# Mutating a minibinder against a DUF7344 protein

The target is a DUF7344 domain-containing protein from Halobacteriales: MVADIRSDDRRRRALARLAETERALPVSDLARQVAATERDEGVDDVPTDAVDTVRRDLFETHLPKLTATEVVDYDSQVGTVELATDDERLFADNGS

The starting design is an 86-residue minibinder: PSLPERINEVVKESFEEIKRRGLAEFVFGPENLHVARNFLRIMDKNIALFERDMKEGEYEKAENVLTWLVYMIKSALRNTEKKRNQ

Modelled complex:
Amino acid sequence: MVADIRSDDRRRRALARLAETERALPVSDLARQVAATERDEGVDDVPTDAVDTVRRDLFETHLPKLTATEVVDYDSQVGTVELATDDERLFADNGS
Amino acid sequence: PSLPERINEVVKESFEEIKRRGLAEFVFGPENLHVARNFLRIMDKNIALFERDMKEGEYEKAENVLTWLVYMIKSALRNTEKKRNQ
Repeated sequence: MVADIRSDDRRRRALARLAETERALPVSDLARQVAATERDEGVDDVPTDAVDTVRRDLFETHLPKLTATEVVDYDSQVGTVELATDDERLFADNGS
Repeated sequence: PSLPERINEVVKESFEEIKRRGLAEFVFGPENLHVARNFLRIMDKNIALFERDMKEGEYEKAENVLTWLVYMIKSALRNTEKKRNQ
């Protein structure tokens, strides 16, 4: 389970950002932070279309898996996501 | 009926069919029963939210919930395909 969840770079980066925030985060904000990390750019420098691409991928592919495995909690009414686990193995080498 | 209402009817009918047939255990396998139970709980919660949003006229929220339900189902189906290929 842990190894499967961590097998995707984008999932690992998203989990790292959620661990640093320690509260619910709009998916668009999470996507911006992940895109910034992937591109090695400042958060404010990421183009809007790059953020949108990451946002769609997180929403369509990764958040459903993370939600079903109880790693995150997605609030469909407000579009926010937060960690739902304290399992430290999920965050072991997720620096920036 | 509107497009969102037609989509909701299809999603609810499909989900009830999965429950009626006991397919959750088949789809997720016995070793992943807690994931299957959690998936079903999340589906039930969001179906109720969709119905409430439609009743209260919160159509944008209702559409967002329905879209989320679609991707939850797609994720479950992908897991089923992986398991059958093992």

The site combines a helical stretch of the target, from Phe59 to Thr69, with strand residue Tyr74 and a polar loop carrying Ser76 and Gln77. Binder helix 3 runs from target Ala68 to that loop, while binder helix 4 lays Trp68, Tyr71 and Met72 against the target helix. All structures and binding effects described here are computed predictions, not measurements.

## Lys61Glu

Problem: Is predicted binding preserved, improved, or reduced following Lys61Glu?

Solution: Reduced, so the starting design remains the running best. Binder position 61, in helix 4, only grazes target Gln77 with either side chain, and the contacts do not explain the loss. One possibility is that a negative charge here sits poorly near this acid-rich target.

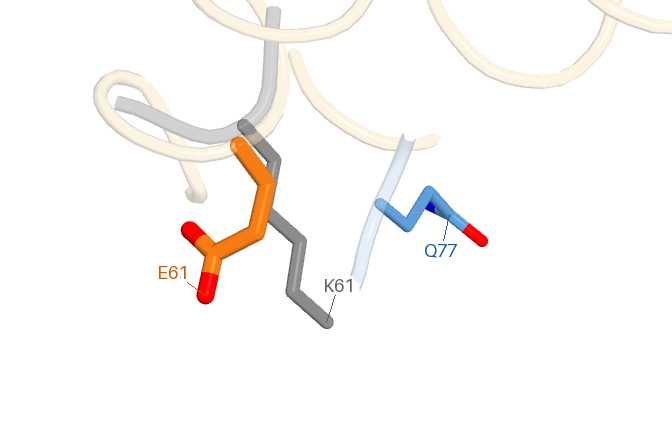
Lys61Glu is shown near target Gln77, with the old side chain gray, the new one orange and the target blue. In every panel, a dashed line is a polar contact in that particular model; the text follows the consensus of the predictions, so the two can differ.

## Val65Glu

Problem: Where does the Val65Glu candidate land relative to the running best?

Solution: Below it in predicted binding. Binder Val65, in helix 4, lightly brushes target Ser76 and Gln77. Glutamate hydrogen bonds to both and rests against the serine. Stripping water from a carboxylate is costly, and the new bonds may not repay that cost.

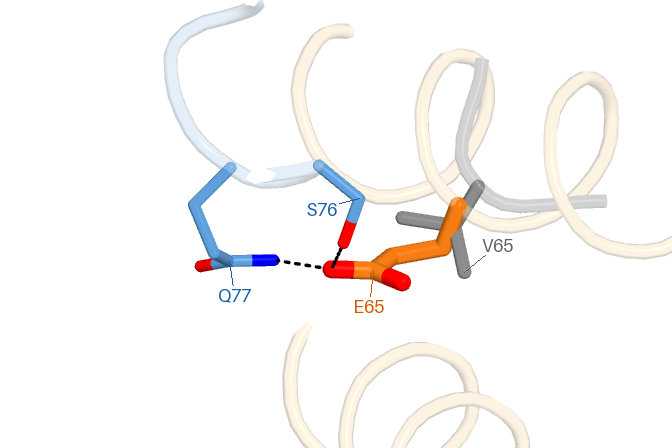
Val65Glu is shown with target Ser76 and Gln77.

## Asp53Glu

Problem: Would the Asp53Glu candidate outcompete the running best for the target?

Solution: No, it is predicted to lose. Either acid at this helix 3 position hydrogen bonds to target Gln77, although neighbouring binder Arg52 loses its own bond to that residue. The cause is uncertain, but glutamate's extra methylene may make the same interaction harder to hold in place.

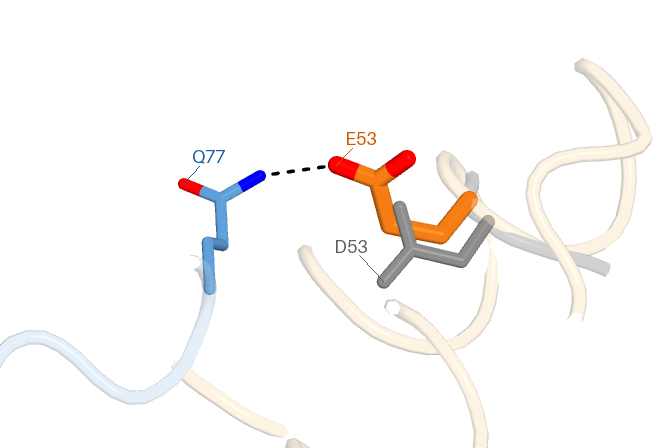
Asp53Glu is shown beside target Gln77.

## Trp68His

Problem: Is Trp68His a gain-of-affinity mutation?

Solution: No, predicted affinity falls sharply. From helix 4, binder Trp68 nestles against target Phe59, Leu63, Pro64, Thr67 and Tyr74. With histidine, the complex cannot be modelled reliably. The smaller, more polar ring probably cannot cover this largely hydrophobic patch.

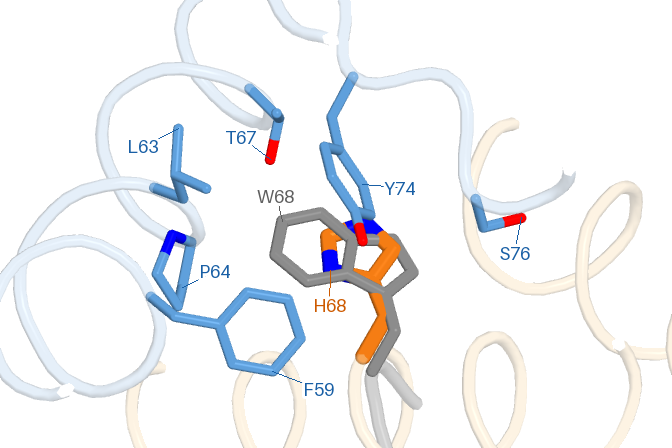
Trp68His is shown with target Phe59, Leu63, Pro64, Thr67 and Tyr74.

## Arg52Met

Problem: Does Arg52Met preserve, improve, or reduce predicted binding?

Solution: It preserves it, and the running best stays unchanged. Binder Arg52, in helix 3, hydrogen bonds to target Gln77, which methionine hardly reaches. Meanwhile, binder Val65 settles against that glutamine. The arginine's bond appears either to be worth little or to be offset by the new packing.

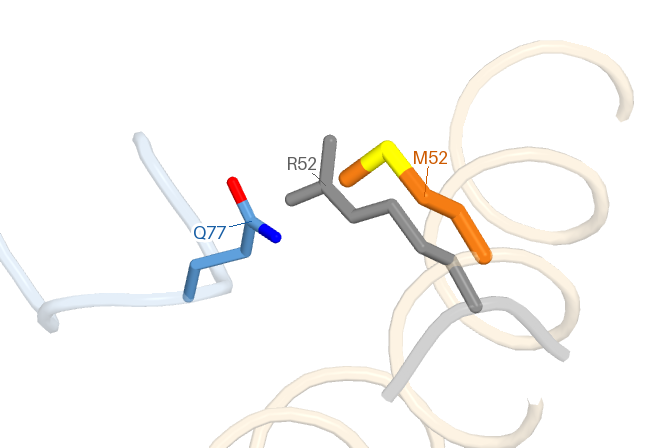
Arg52Met is shown beside target Gln77.

## Leu49Gln

Problem: Where does Leu49Gln place the design relative to the running best?

Solution: Below it, by prediction. Both side chains lean on target Gln77 from helix 3, and the mutation costs binder Arg52 its hydrogen bond to that residue. Since Arg52Met gives up this bond without harm, the loss of leucine's nonpolar surface is the likelier cause.

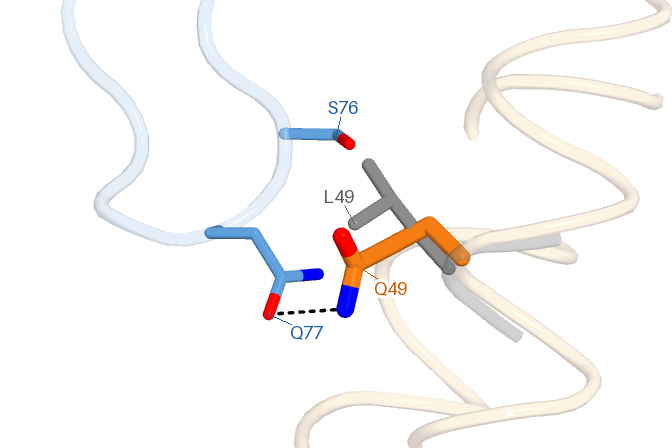
Leu49Gln is shown with target Ser76 and Gln77.

## Leu49Arg

Problem: Would the Leu49Arg candidate outcompete the running best?

Solution: No, it is expected to lose. Arginine keeps leucine's contact with target Gln77 and adds a salt bridge to target Asp75 and a hydrogen bond to target Ser76. Binder Met72 also meets target Thr67. However, binder Arg52 and Asp53 both lose their bonds to target Gln77. Together with Leu49Gln, this suggests that compact, nonpolar leucine supports the local arrangement better than a flexible polar chain.

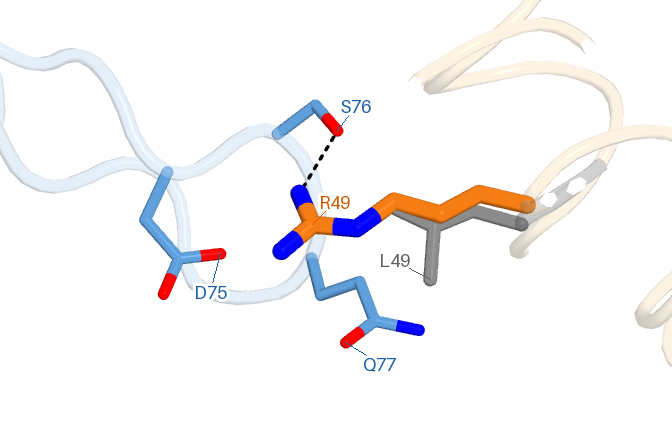
Leu49Arg is shown with target Asp75, Ser76 and Gln77.

## Trp68Thr

Problem: Does Trp68Thr bring a gain in affinity?

Solution: No, it greatly reduces computed affinity. Threonine touches target Tyr74 and Ser76 but gives up tryptophan's contacts with target Phe59, Leu63, Pro64 and Thr67. Binder Asn64 and Val65 gain contacts with target Gln77, apparently too little to compensate for uncovering the hydrophobic patch.

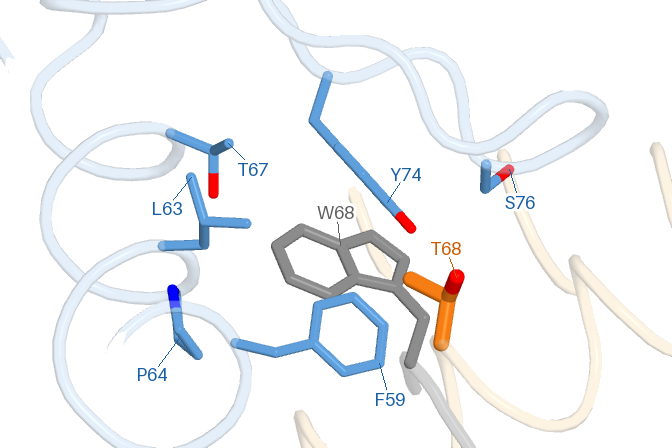
Trp68Thr is shown with target Phe59, Leu63, Pro64, Thr67, Tyr74 and Ser76.

## Trp68Arg

Problem: Is predicted binding preserved, improved, or reduced following Trp68Arg?

Solution: Greatly reduced. No trustworthy bound arrangement emerges, so arginine's contacts are unknown. Length alone seems insufficient, as a flexible, charged chain offers little of the broad nonpolar face of an indole ring.

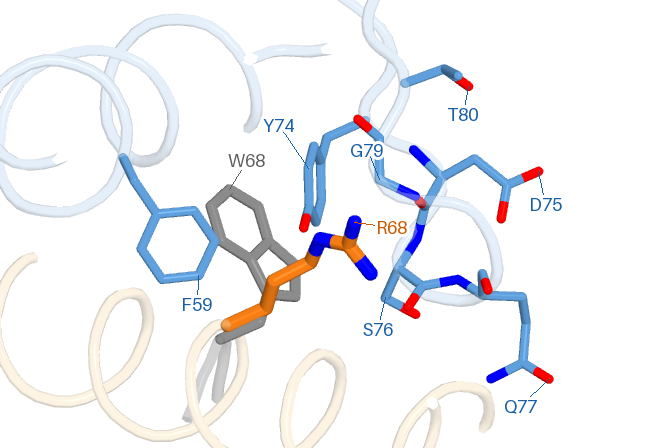
Trp68Arg, laid onto the earlier design's pose, is shown near target Phe59, Tyr74, Asp75, Ser76 and Gln77.

## Ser75Trp

Problem: Where does the Ser75Trp candidate land relative to the running best?

Solution: Above it in predicted binding, and it becomes the running best. Binder Ser75, in helix 4, only skims target Pro64 and Lys65, whereas tryptophan lies against both. A proline ring and the hydrocarbon part of a lysine suit an aromatic partner, so added burial probably explains the gain. Around target Gln77, binder Asn64 gains a hydrogen bond to the backbone, binder Val65 gains packing, and binder Arg52 loses its bond.

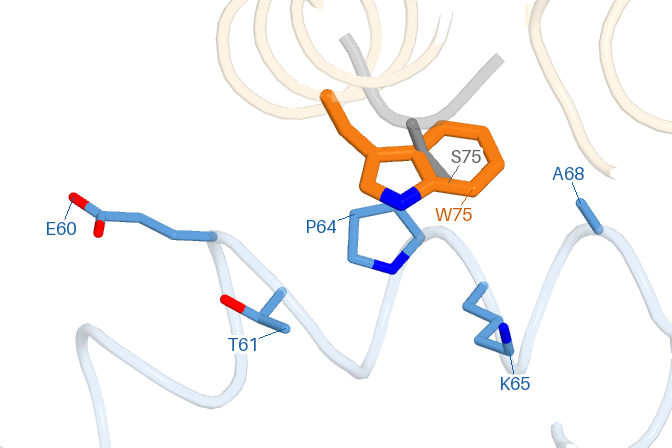
Ser75Trp is shown with target Glu60, Thr61, Pro64, Lys65 and Ala68.

## Asn46Asp

Problem: Would adding Asn46Asp let the design outcompete the running best, which now carries Ser75Trp?

Solution: Yes, by a large predicted margin, and the mutation is carried forward. Both side chains hydrogen bond from helix 3 to target Ser76, but a carboxylate may accept that bond more strongly. Binder Phe28 and Phe39 now meet target Ala68, and the backbones of binder Val65 and target Ser76 form a hydrogen bond. Binder Arg41 loses a salt bridge to target Glu70, and binder Met72 leaves target Pro64. The gain may partly reflect this wider resettling.

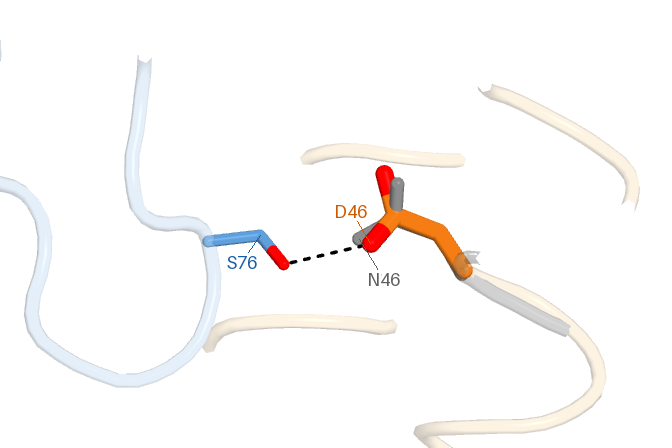
Asn46Asp is shown beside target Ser76.

## Trp68Phe

Problem: Is Trp68Phe a gain-of-affinity mutation in the Ser75Trp/Asn46Asp design?

Solution: No, modelled affinity drops steeply. Phenylalanine retains target Phe59, Thr67, Tyr74 and Ser76 but misses Leu63 and Pro64. Binder Phe28 and Phe39 also leave target Ala68, and contacts gained elsewhere with target Phe59, Glu60 and Glu70 do not compensate. Spanning the patch seems to require the full indole.

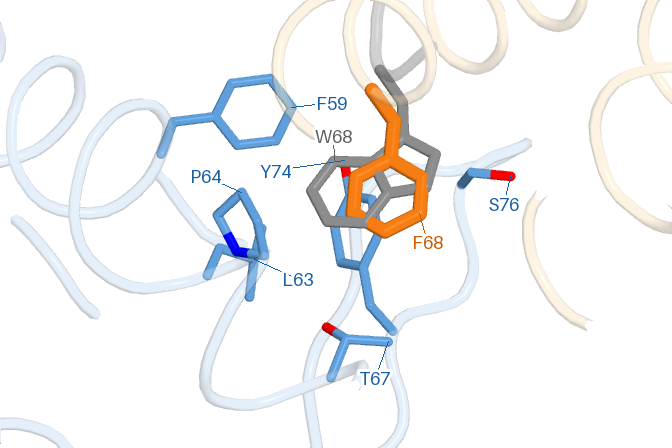
Trp68Phe is shown with target Phe59, Leu63, Pro64, Thr67, Tyr74 and Ser76.

## Asn64Ser

Problem: Does Asn64Ser preserve, improve, or reduce predicted binding?

Solution: It preserves it, and the running best keeps asparagine. At this helix 4 position, asparagine hydrogen bonds to the backbone of target Gln77, while serine bonds to that of target Ser76. Both rest against the glutamine, suggesting that either small polar side chain can engage the loop.

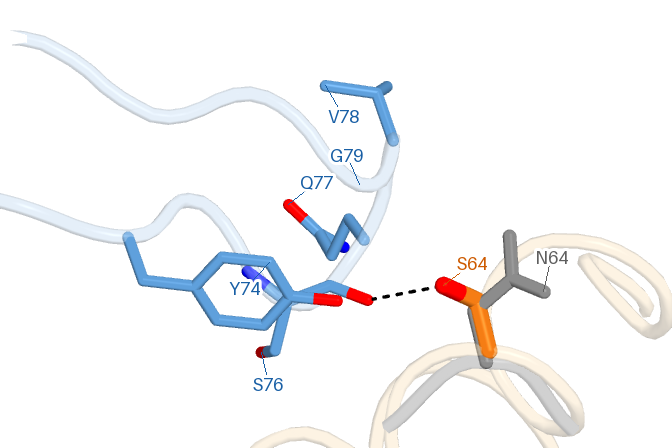
Asn64Ser is shown with target Tyr74, Ser76, Gln77, Val78 and Gly79.

## Phe39Met

Problem: Where does the Phe39Met candidate stand against the running best?

Solution: Far below it in predicted binding. Binder Phe39, in helix 3, presses against target Ala68, which methionine scarcely contacts. Binder Phe28 and Asn38 also lose their hold on that alanine, and binder Asn32 leaves target Met1, although helix 4 gains contacts with target Phe59 and Glu60. The rigid ring may brace this end of the interface in a way flexible methionine cannot.

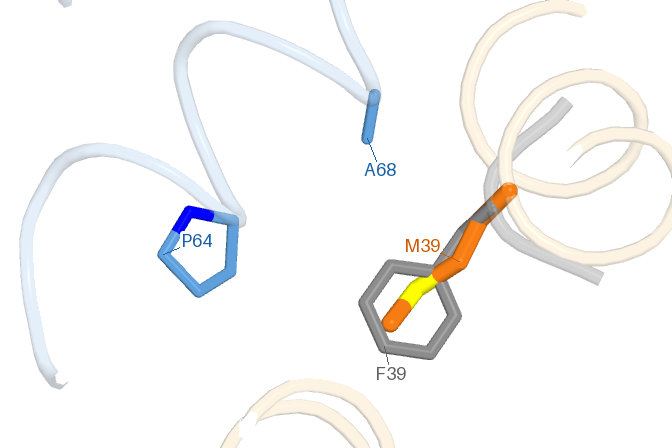
Phe39Met is shown with target Pro64 and Ala68.

## Lys61Ser

Problem: Would the Lys61Ser candidate outcompete the running best?

Solution: Probably not; they are predicted to be evenly matched, and lysine stays. Binder Lys61 now lies against target Gln77. Serine keeps that contact and adds a hydrogen bond, while binder Asn64 loses its packing there. Positive charge seems unnecessary, so the earlier Lys61Glu penalty more likely comes from adding glutamate than from removing lysine.

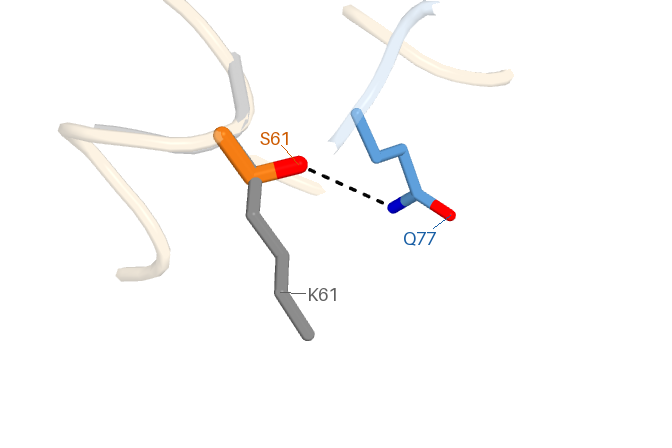
Lys61Ser is shown beside target Gln77.

## Trp75Tyr

Problem: Is Trp75Tyr a gain-of-affinity mutation?

Solution: No, predicted affinity is about unchanged, and tryptophan stays. Tyrosine still covers target Pro64 and Lys65 but gives up packing and a backbone hydrogen bond with target Thr61. Binder Arg78 gains a salt bridge to target Glu60, while binder Phe28 leaves target Ala68. The aromatic cover common to both rings is probably what matters.

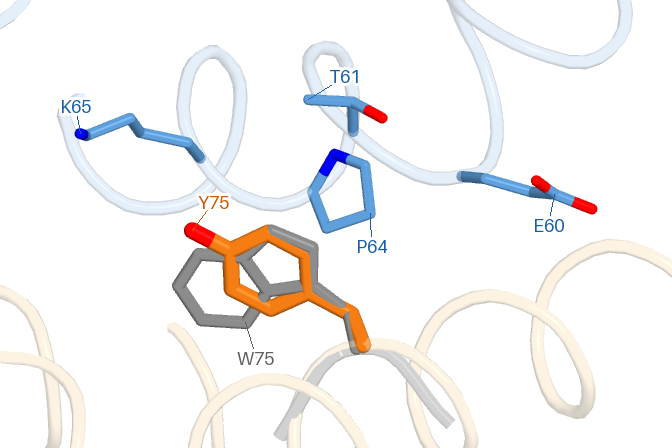
Trp75Tyr is shown with target Glu60, Thr61, Pro64 and Lys65.

## The final design: Asn46Asp/Ser75Trp

The overall best carries Asn46Asp/Ser75Trp and is predicted to bind far better than the starting design, with a confidently modelled interface.

Its sequence is: PSLPERINEVVKESFEEIKRRGLAEFVFGPENLHVARNFLRIMDKDIALFERDMKEGEYEKAENVLTWLVYMIKWALRNTEKKRNQ

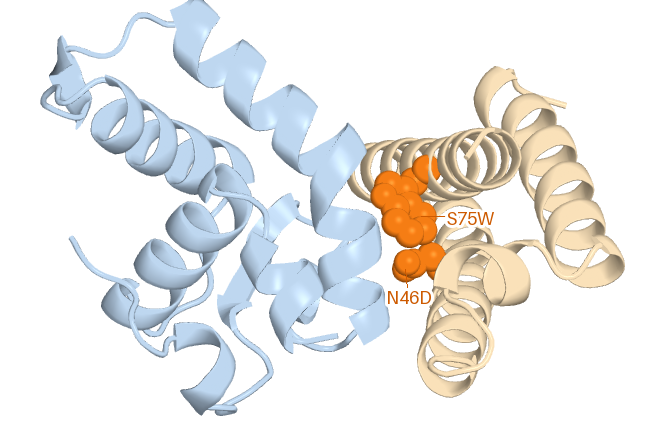
The final complex is shown with the target pale blue, the binder pale orange, and the Asn46Asp/Ser75Trp side chains as orange spheres.

## What this target wants from a binder

Along the target helix, the predictions favor aromatic side chains. Binder position 68 calls for tryptophan across the hydrophobic patch, with histidine, threonine, arginine and even phenylalanine all faring far worse. Binder position 75 accepts tryptophan or tyrosine over target Pro64 and Lys65, and binder position 39 strongly prefers phenylalanine to methionine against target Ala68.

At the target's Ser76 and Gln77 loop, the predictions favor binder Asp46, supported by nonpolar Leu49 and Val65 and the short acid Asp53. The binder has more freedom at position 52, which tolerates methionine, and at 61 and 64, which tolerate serine.

They argue against glutamate at binder positions 53, 61 and 65, and against glutamine or arginine at 49. Around this loop, avoid trading a nonpolar side chain for extra hydrogen bonds or a salt bridge, since predicted binding can fall even when those bonds form.